Client: The target is the PadR family transcriptional regulator PadR, from Armatimonadota.

Target sequence: MARELPRNDIPVFVLAVLESGPAHGYAIAREIDRRCDGGLVLRDGALYPALRALEDDGLIVGEWQPSTESGGPPRKTYRLTDEGKLEATRRATLWRSYAKNVERILGTLGGQDAEPAI

Starting minibinder: MSKLEKALKEIKEVIVEAYKKKELSLEIARKAIKEAYKKYGLEVPKEYVEDLAHFFYDLQDKFPGDEAEKFEKEIDEYFEEYLKFEKQ

Consultant: All structures and binding effects here are computed predictions, not measurements.

Client: The first trial makes D61L and Y82A in the binder. Asp61 forms a salt bridge with target Arg7 and touches Pro49, while Tyr82 rests on target Pro74. What happens?

Consultant: The modelled interface improves, making this the baseline for further substitutions. Leu61 meets target Gly45, and Ala82 meets target Trp64. The salt bridge seems dispensable, though neither substitution can be credited alone.

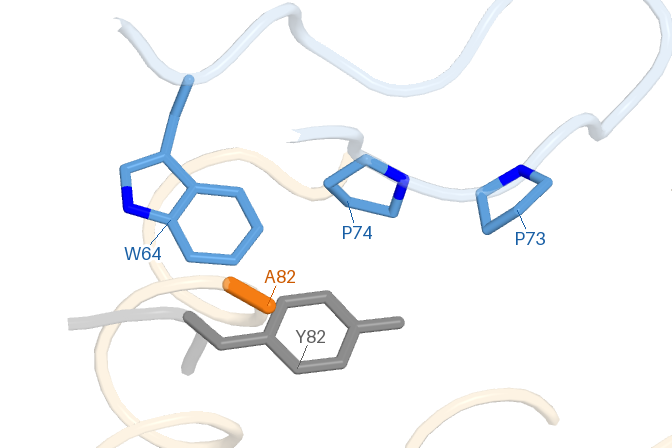
Y82A near target Trp64, Pro73 and Pro74, with the old side chain gray, the new one orange and target residues blue. The close-ups each come from a single predicted structure, whose polar contacts are dashed; the description keeps to bonds found in a majority of the models.

Client: What about H54R with K87F? His54 lies against target Tyr26, and the Lys87 backbone hydrogen-bonds to target Ser67.

Consultant: The pair is predicted to be deleterious and is dropped. No reliable pose emerges, so I can only suggest that arginine is too long for the histidine's site.

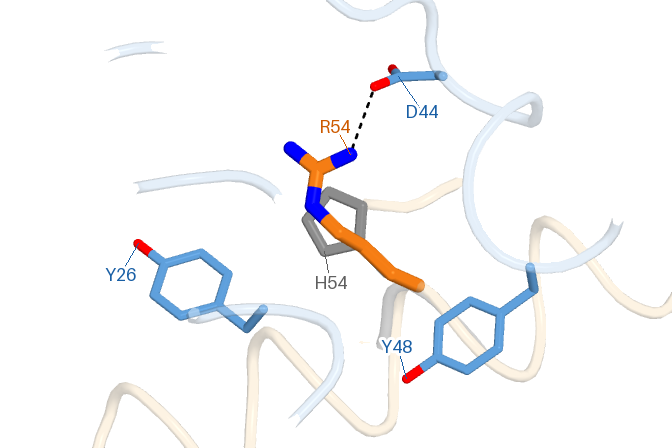
H54R beside target Tyr26, Asp44 and Tyr48.

Client: Next come Y78E, F85V and E86Y. Tyr78 and Phe85 both touch target Trp64, Phe85 also contacts target Pro74 and Ser67, and Glu86 grazes those two.

Consultant: This trial is predicted to be beneficial, and all three carry forward. Glu78 hydrogen-bonds to target Trp64 and pairs with Lys76. Val85 fits against target Trp64, Pro66 and Pro74, while Tyr86 brushes the target loop. Complementary charge beside compact nonpolar packing may explain the shared gain.

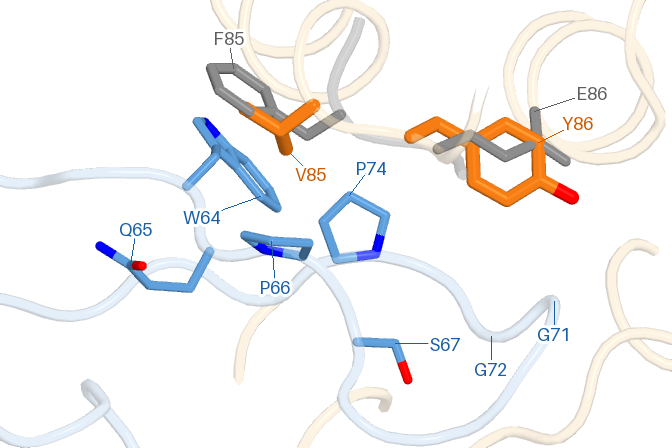
F85V and E86Y among target Trp64, Pro66, Gly71, Gly72 and Pro74.

Client: And E81V with Y86S? Glu81 only grazes target Trp64, as Tyr86 does target Gly71, Gly72 and Pro74.

Consultant: The modelled interface deteriorates sharply, so the baseline stays. The binder cannot be placed with confidence, and such light contacts do not explain so large a loss.

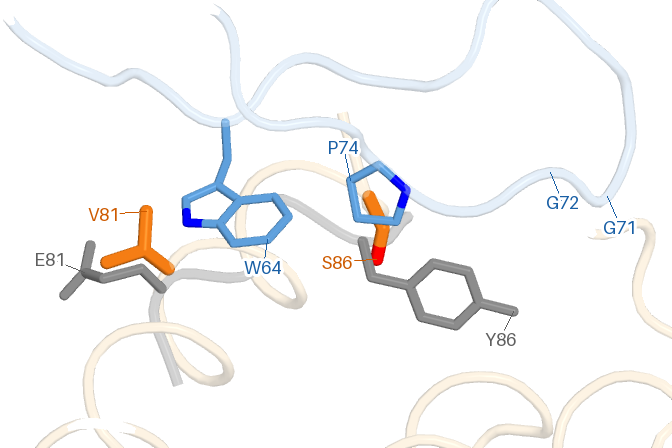
Y86S and E81V near target Trp64, Gly71, Gly72 and Pro74.

Client: Y37R and E78N replace a ring lying on target Pro73 and the acid that engages target Trp64 and Lys76. How do they fare?

Consultant: They are predicted to be strongly deleterious. The pose is uncertain, but neutral asparagine cannot keep the salt bridge, and arginine may substitute poorly for a ring against proline.

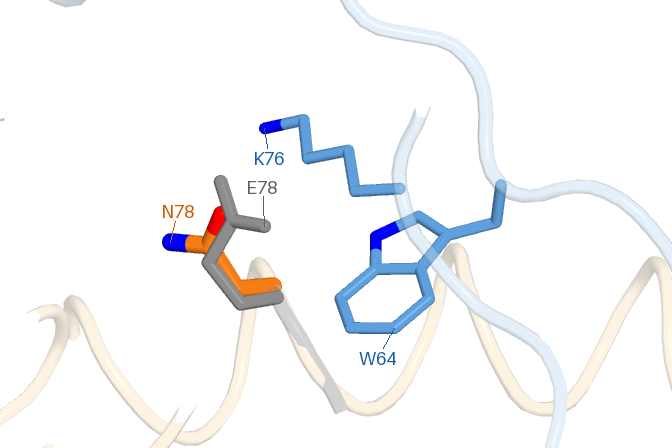
E78N laid onto the earlier design's pose, with target Trp64 and Lys76.

Client: What if Y37V alone replaces that ring on target Pro73?

Consultant: The modelled interface deteriorates, and Tyr37 stays. Val37 makes no lasting target contact, and binder Tyr48 loses its packing against target Arg75. Valine is probably too short to reach the proline.

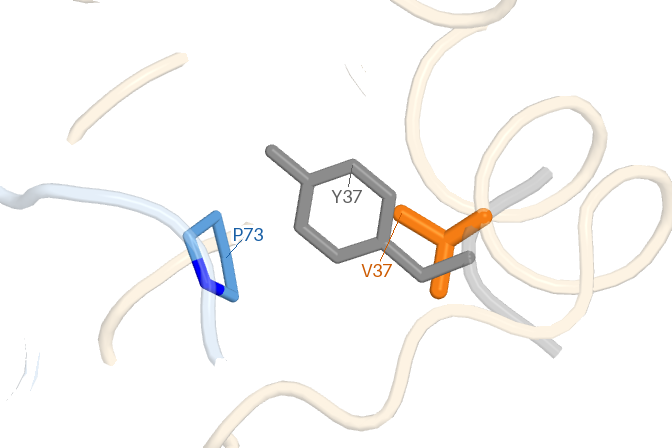
Y37V next to target Pro73.

Client: Y57E changes a tyrosine in the third helix that sits against target Asp44. What follows?

Consultant: The substitution is predicted to be beneficial and joins the baseline. Glu57 has no persistent target contact, but binder Asp58 gains a salt bridge with target Arg52, and binder Lys62 no longer crowds that arginine with its positive charge. The benefit may therefore be indirect.

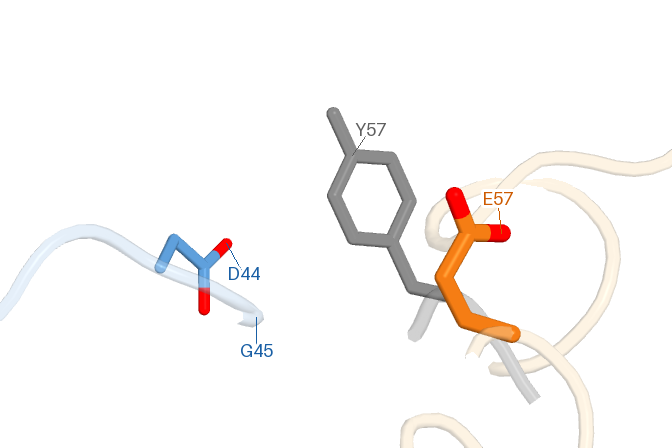
Y57E near target Asp44 and Gly45.

Client: How about E78Y and E81M? Glu78 bonds with target Trp64 and Lys76, while Glu81 skims that tryptophan.

Consultant: The modelled interface deteriorates greatly, leaving no dependable pose. Restoring tyrosine removes the charge facing target Lys76, a plausible cost, although Met81 could also contribute.

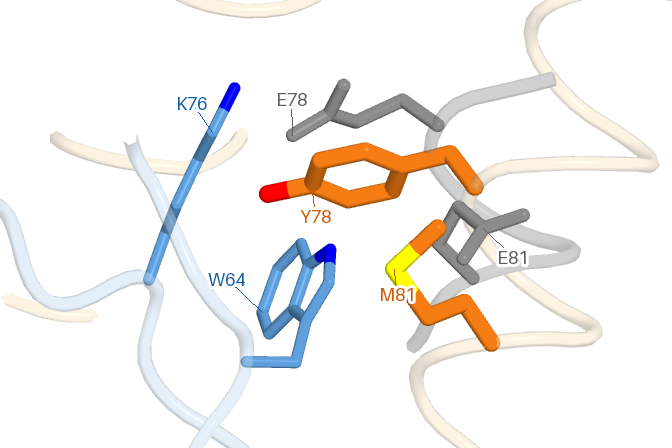
E78Y and E81M beside target Trp64 and Lys76.

Client: The next trial combines Y37L, D58E and K62R. Tyr37 touches target Pro73, Asp58 contacts target Tyr48, Pro49 and Arg52, and Lys62 also meets that arginine.

Consultant: Together they are predicted to be deleterious and are discarded. Glu58 preserves the aspartate's contacts, including its salt bridge, but Leu37 loses the proline and Arg62 brings like charge near target Arg52. Either could hurt, as could the lost hydrogen bond from binder Glu78 to target Trp64.

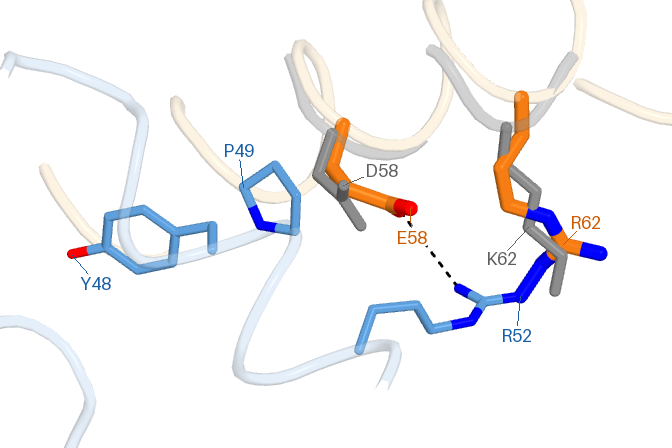
D58E and K62R facing target Tyr48, Pro49 and Arg52.

Client: What of D51E with V85K? Asp51 hydrogen-bonds to the target's Tyr26 backbone and Tyr48, and pairs with its Arg75. Val85 nestles against target Trp64, Pro66 and Pro74.

Consultant: The modelled interface deteriorates severely, with no trustworthy placement. Glutamate's extra carbon may upset closely spaced polar bonds, while lysine would put charge into a nonpolar patch.

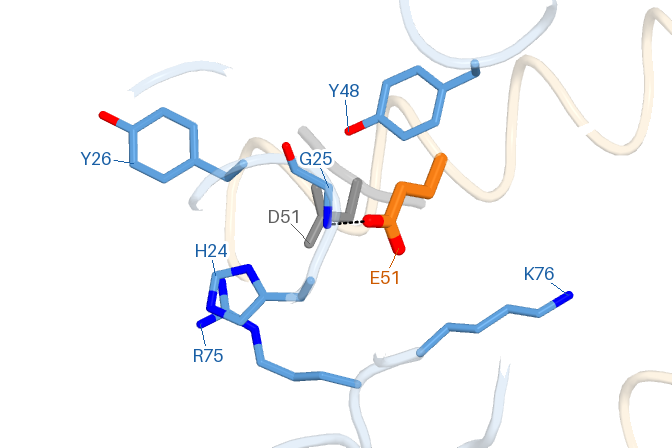
D51E among target Gly25, Tyr26, Tyr48 and Arg75.

Client: Then come E47I, E50N and H54Y. Both glutamates touch target Tyr26, Glu47 also meets target Arg75, and His54 hydrogen-bonds to target Asp44 while leaning on target Tyr48.

Consultant: This set is predicted to be highly deleterious. Without a credible pose the cause is unclear, though a bulkier ring at position 54 might disrupt the bond to target Asp44.

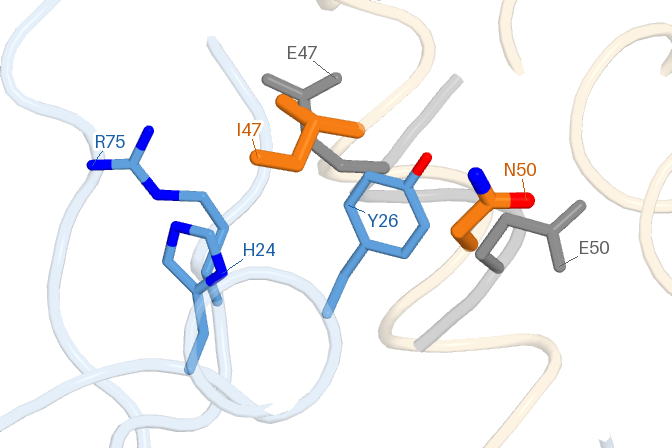
E47I and E50N near target His24, Tyr26 and Arg75.

Client: And D51L, E81N and Q88R? Asp51 bonds with target Tyr26, Tyr48 and Arg75. Glu81 brushes target Trp64, and Gln88 brushes target Ser70 and Gly71.

Consultant: The modelled interface deteriorates markedly. Leu51 lies against target Tyr48, Trp64 and Lys76, while the other two keep their faint contacts. Nonpolar packing probably cannot replace the aspartate's hydrogen bonds and salt bridge, though that substitution is not isolated.

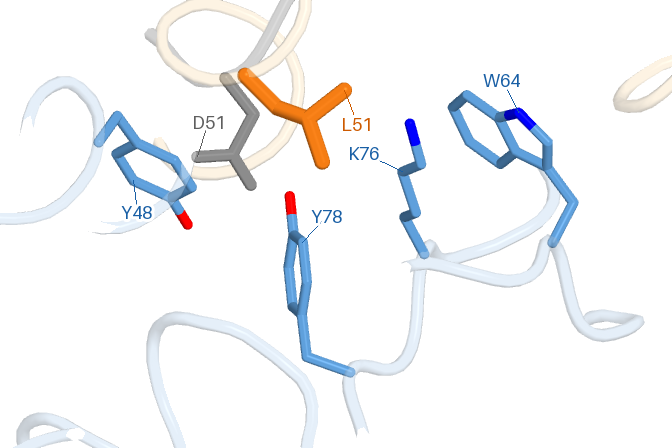
D51L with target Tyr48, Trp64, Lys76 and Tyr78, the old binder laid onto the new pose.

Client: What do Y48E and A82W do? The binder's Tyr48 rests on target Pro73 and Arg75, and Ala82 on target Trp64.

Consultant: They are predicted to be very deleterious. The binder docks differently, with Glu48 keeping only the proline and Trp82 meeting target Ser67, Gly72 and Pro73. Tryptophan may be too bulky for the earlier arrangement.

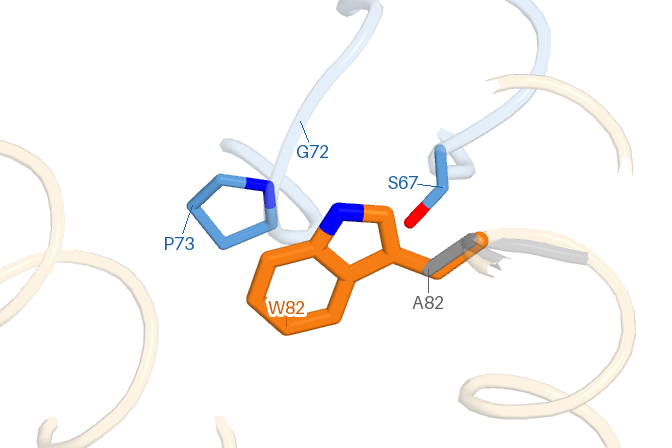
A82W with target Ser67, Gly72 and Pro73, the old binder laid onto the new pose.

Client: Next is E81I with Y86G. Glu81 skims target Trp64, and in this baseline Tyr86 lies along target Gly72, Pro73 and Pro74.

Consultant: Here the modelled interface deteriorates steeply. In a different pose, Ile81 touches target Pro66 and Gly86 hardly reaches target Ser70. Losing the ring may release the binder's tail from the target loop.

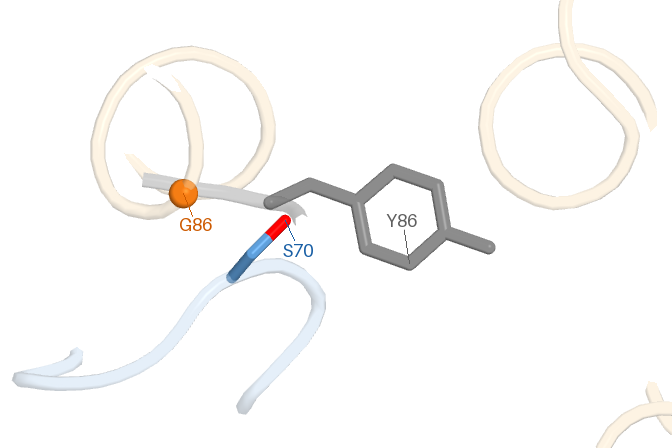
Y86G with target Ser70, the old binder laid onto the new pose.

Client: How about H54R and Y86L? His54 engages target Asp44 and Tyr48, and Tyr86 covers that same loop.

Consultant: The combination is predicted to be strongly deleterious, and its pose is unresolved. Leucine may be a poor stand-in for a flat ring, but H54R also appears in an earlier setback.

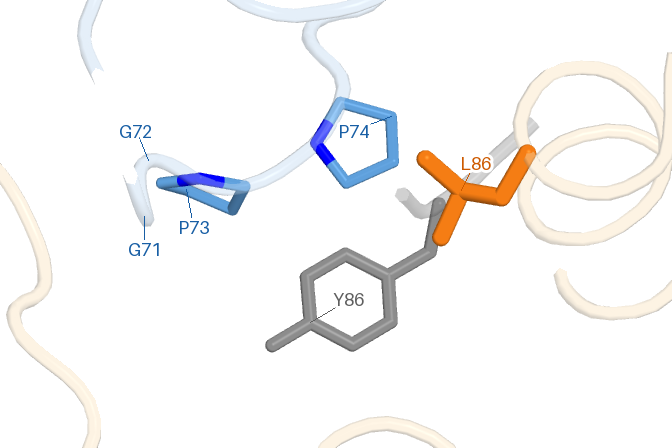
Y86L beside target Gly71, Gly72, Pro73 and Pro74.

Client: What about A36G with A82M? Ala36 has no stable target contact, while Ala82 touches target Trp64.

Consultant: The modelled interface improves, and both enter the baseline. Met82 spans target Trp64 and Pro74, and binder Leu42 now reaches target Pro73. Flexible methionine may fill this space better than alanine or a rigid ring, although Gly36 could contribute indirectly.

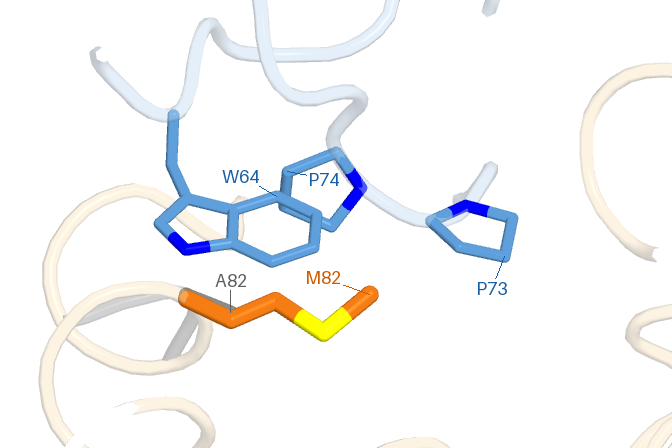
A82M near target Trp64, Pro73 and Pro74.

Client: And E81K with Y86K? Glu81 still grazes target Trp64, while Tyr86 now hydrogen-bonds to the target's Gly71 backbone and rests on its Pro74.

Consultant: The pair is predicted to be severely deleterious. The pose shifts, Lys81 only brushes the tryptophan, Lys86 finds no steady partner, and binder His54 loses its bond to target Asp44. Losing the tyrosine's contacts is a plausible cause, as is reversing the charge at position 81.

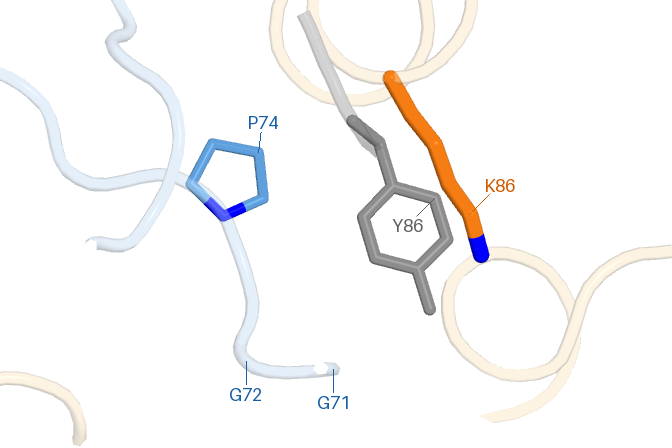
Y86K next to target Gly71, Gly72 and Pro74.

Client: Which design is best overall?

Consultant: It is the baseline carrying A36G, Y57E, D61L, Y78E, Y82M, F85V and E86Y, whose modelled interface is confident and greatly improved over the start.

Final sequence: MSKLEKALKEIKEVIVEAYKKKELSLEIARKAIKEGYKKYGLEVPKEYVEDLAHFFEDLQLKFPGDEAEKFEKEIDEEFEEMLKVYKQ

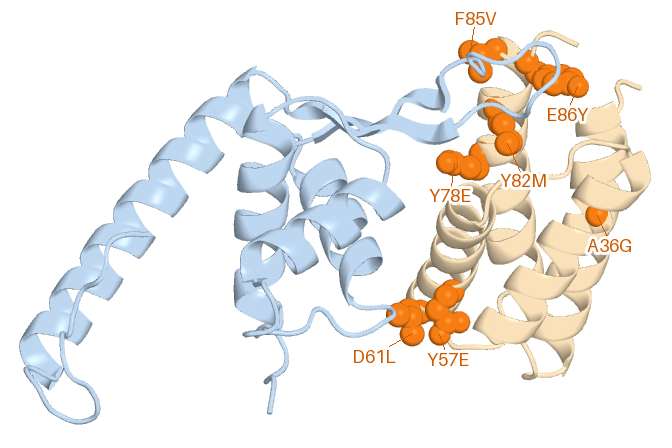
The whole final complex, with the target pale blue, the binder pale orange and side chains that differ from the start as orange spheres.

Client: What does this target want from a binder?

Consultant: The predictions favor a polar third helix: Asp51 bonding to target Tyr26, Tyr48 and Arg75, His54 to target Asp44, and an acid at position 58 facing target Arg52. On the fourth helix they favor Glu78 against target Trp64 and Lys76, with moderately sized nonpolar side chains, Met82 and Val85, over target Trp64 and Pro74. Binder tyrosines 37, 48 and 86 appear to suit the target stretch from Gly71 to Arg75.

They argue against replacing those rings, enlarging positions 51 or 54, or placing tryptophan at 82 or lysine at 85. Every trial replacing Glu81 also fares much worse, despite its faint contact. Most of these preferences come from combined substitutions; only Tyr37 over valine and Glu57 over tyrosine are isolated.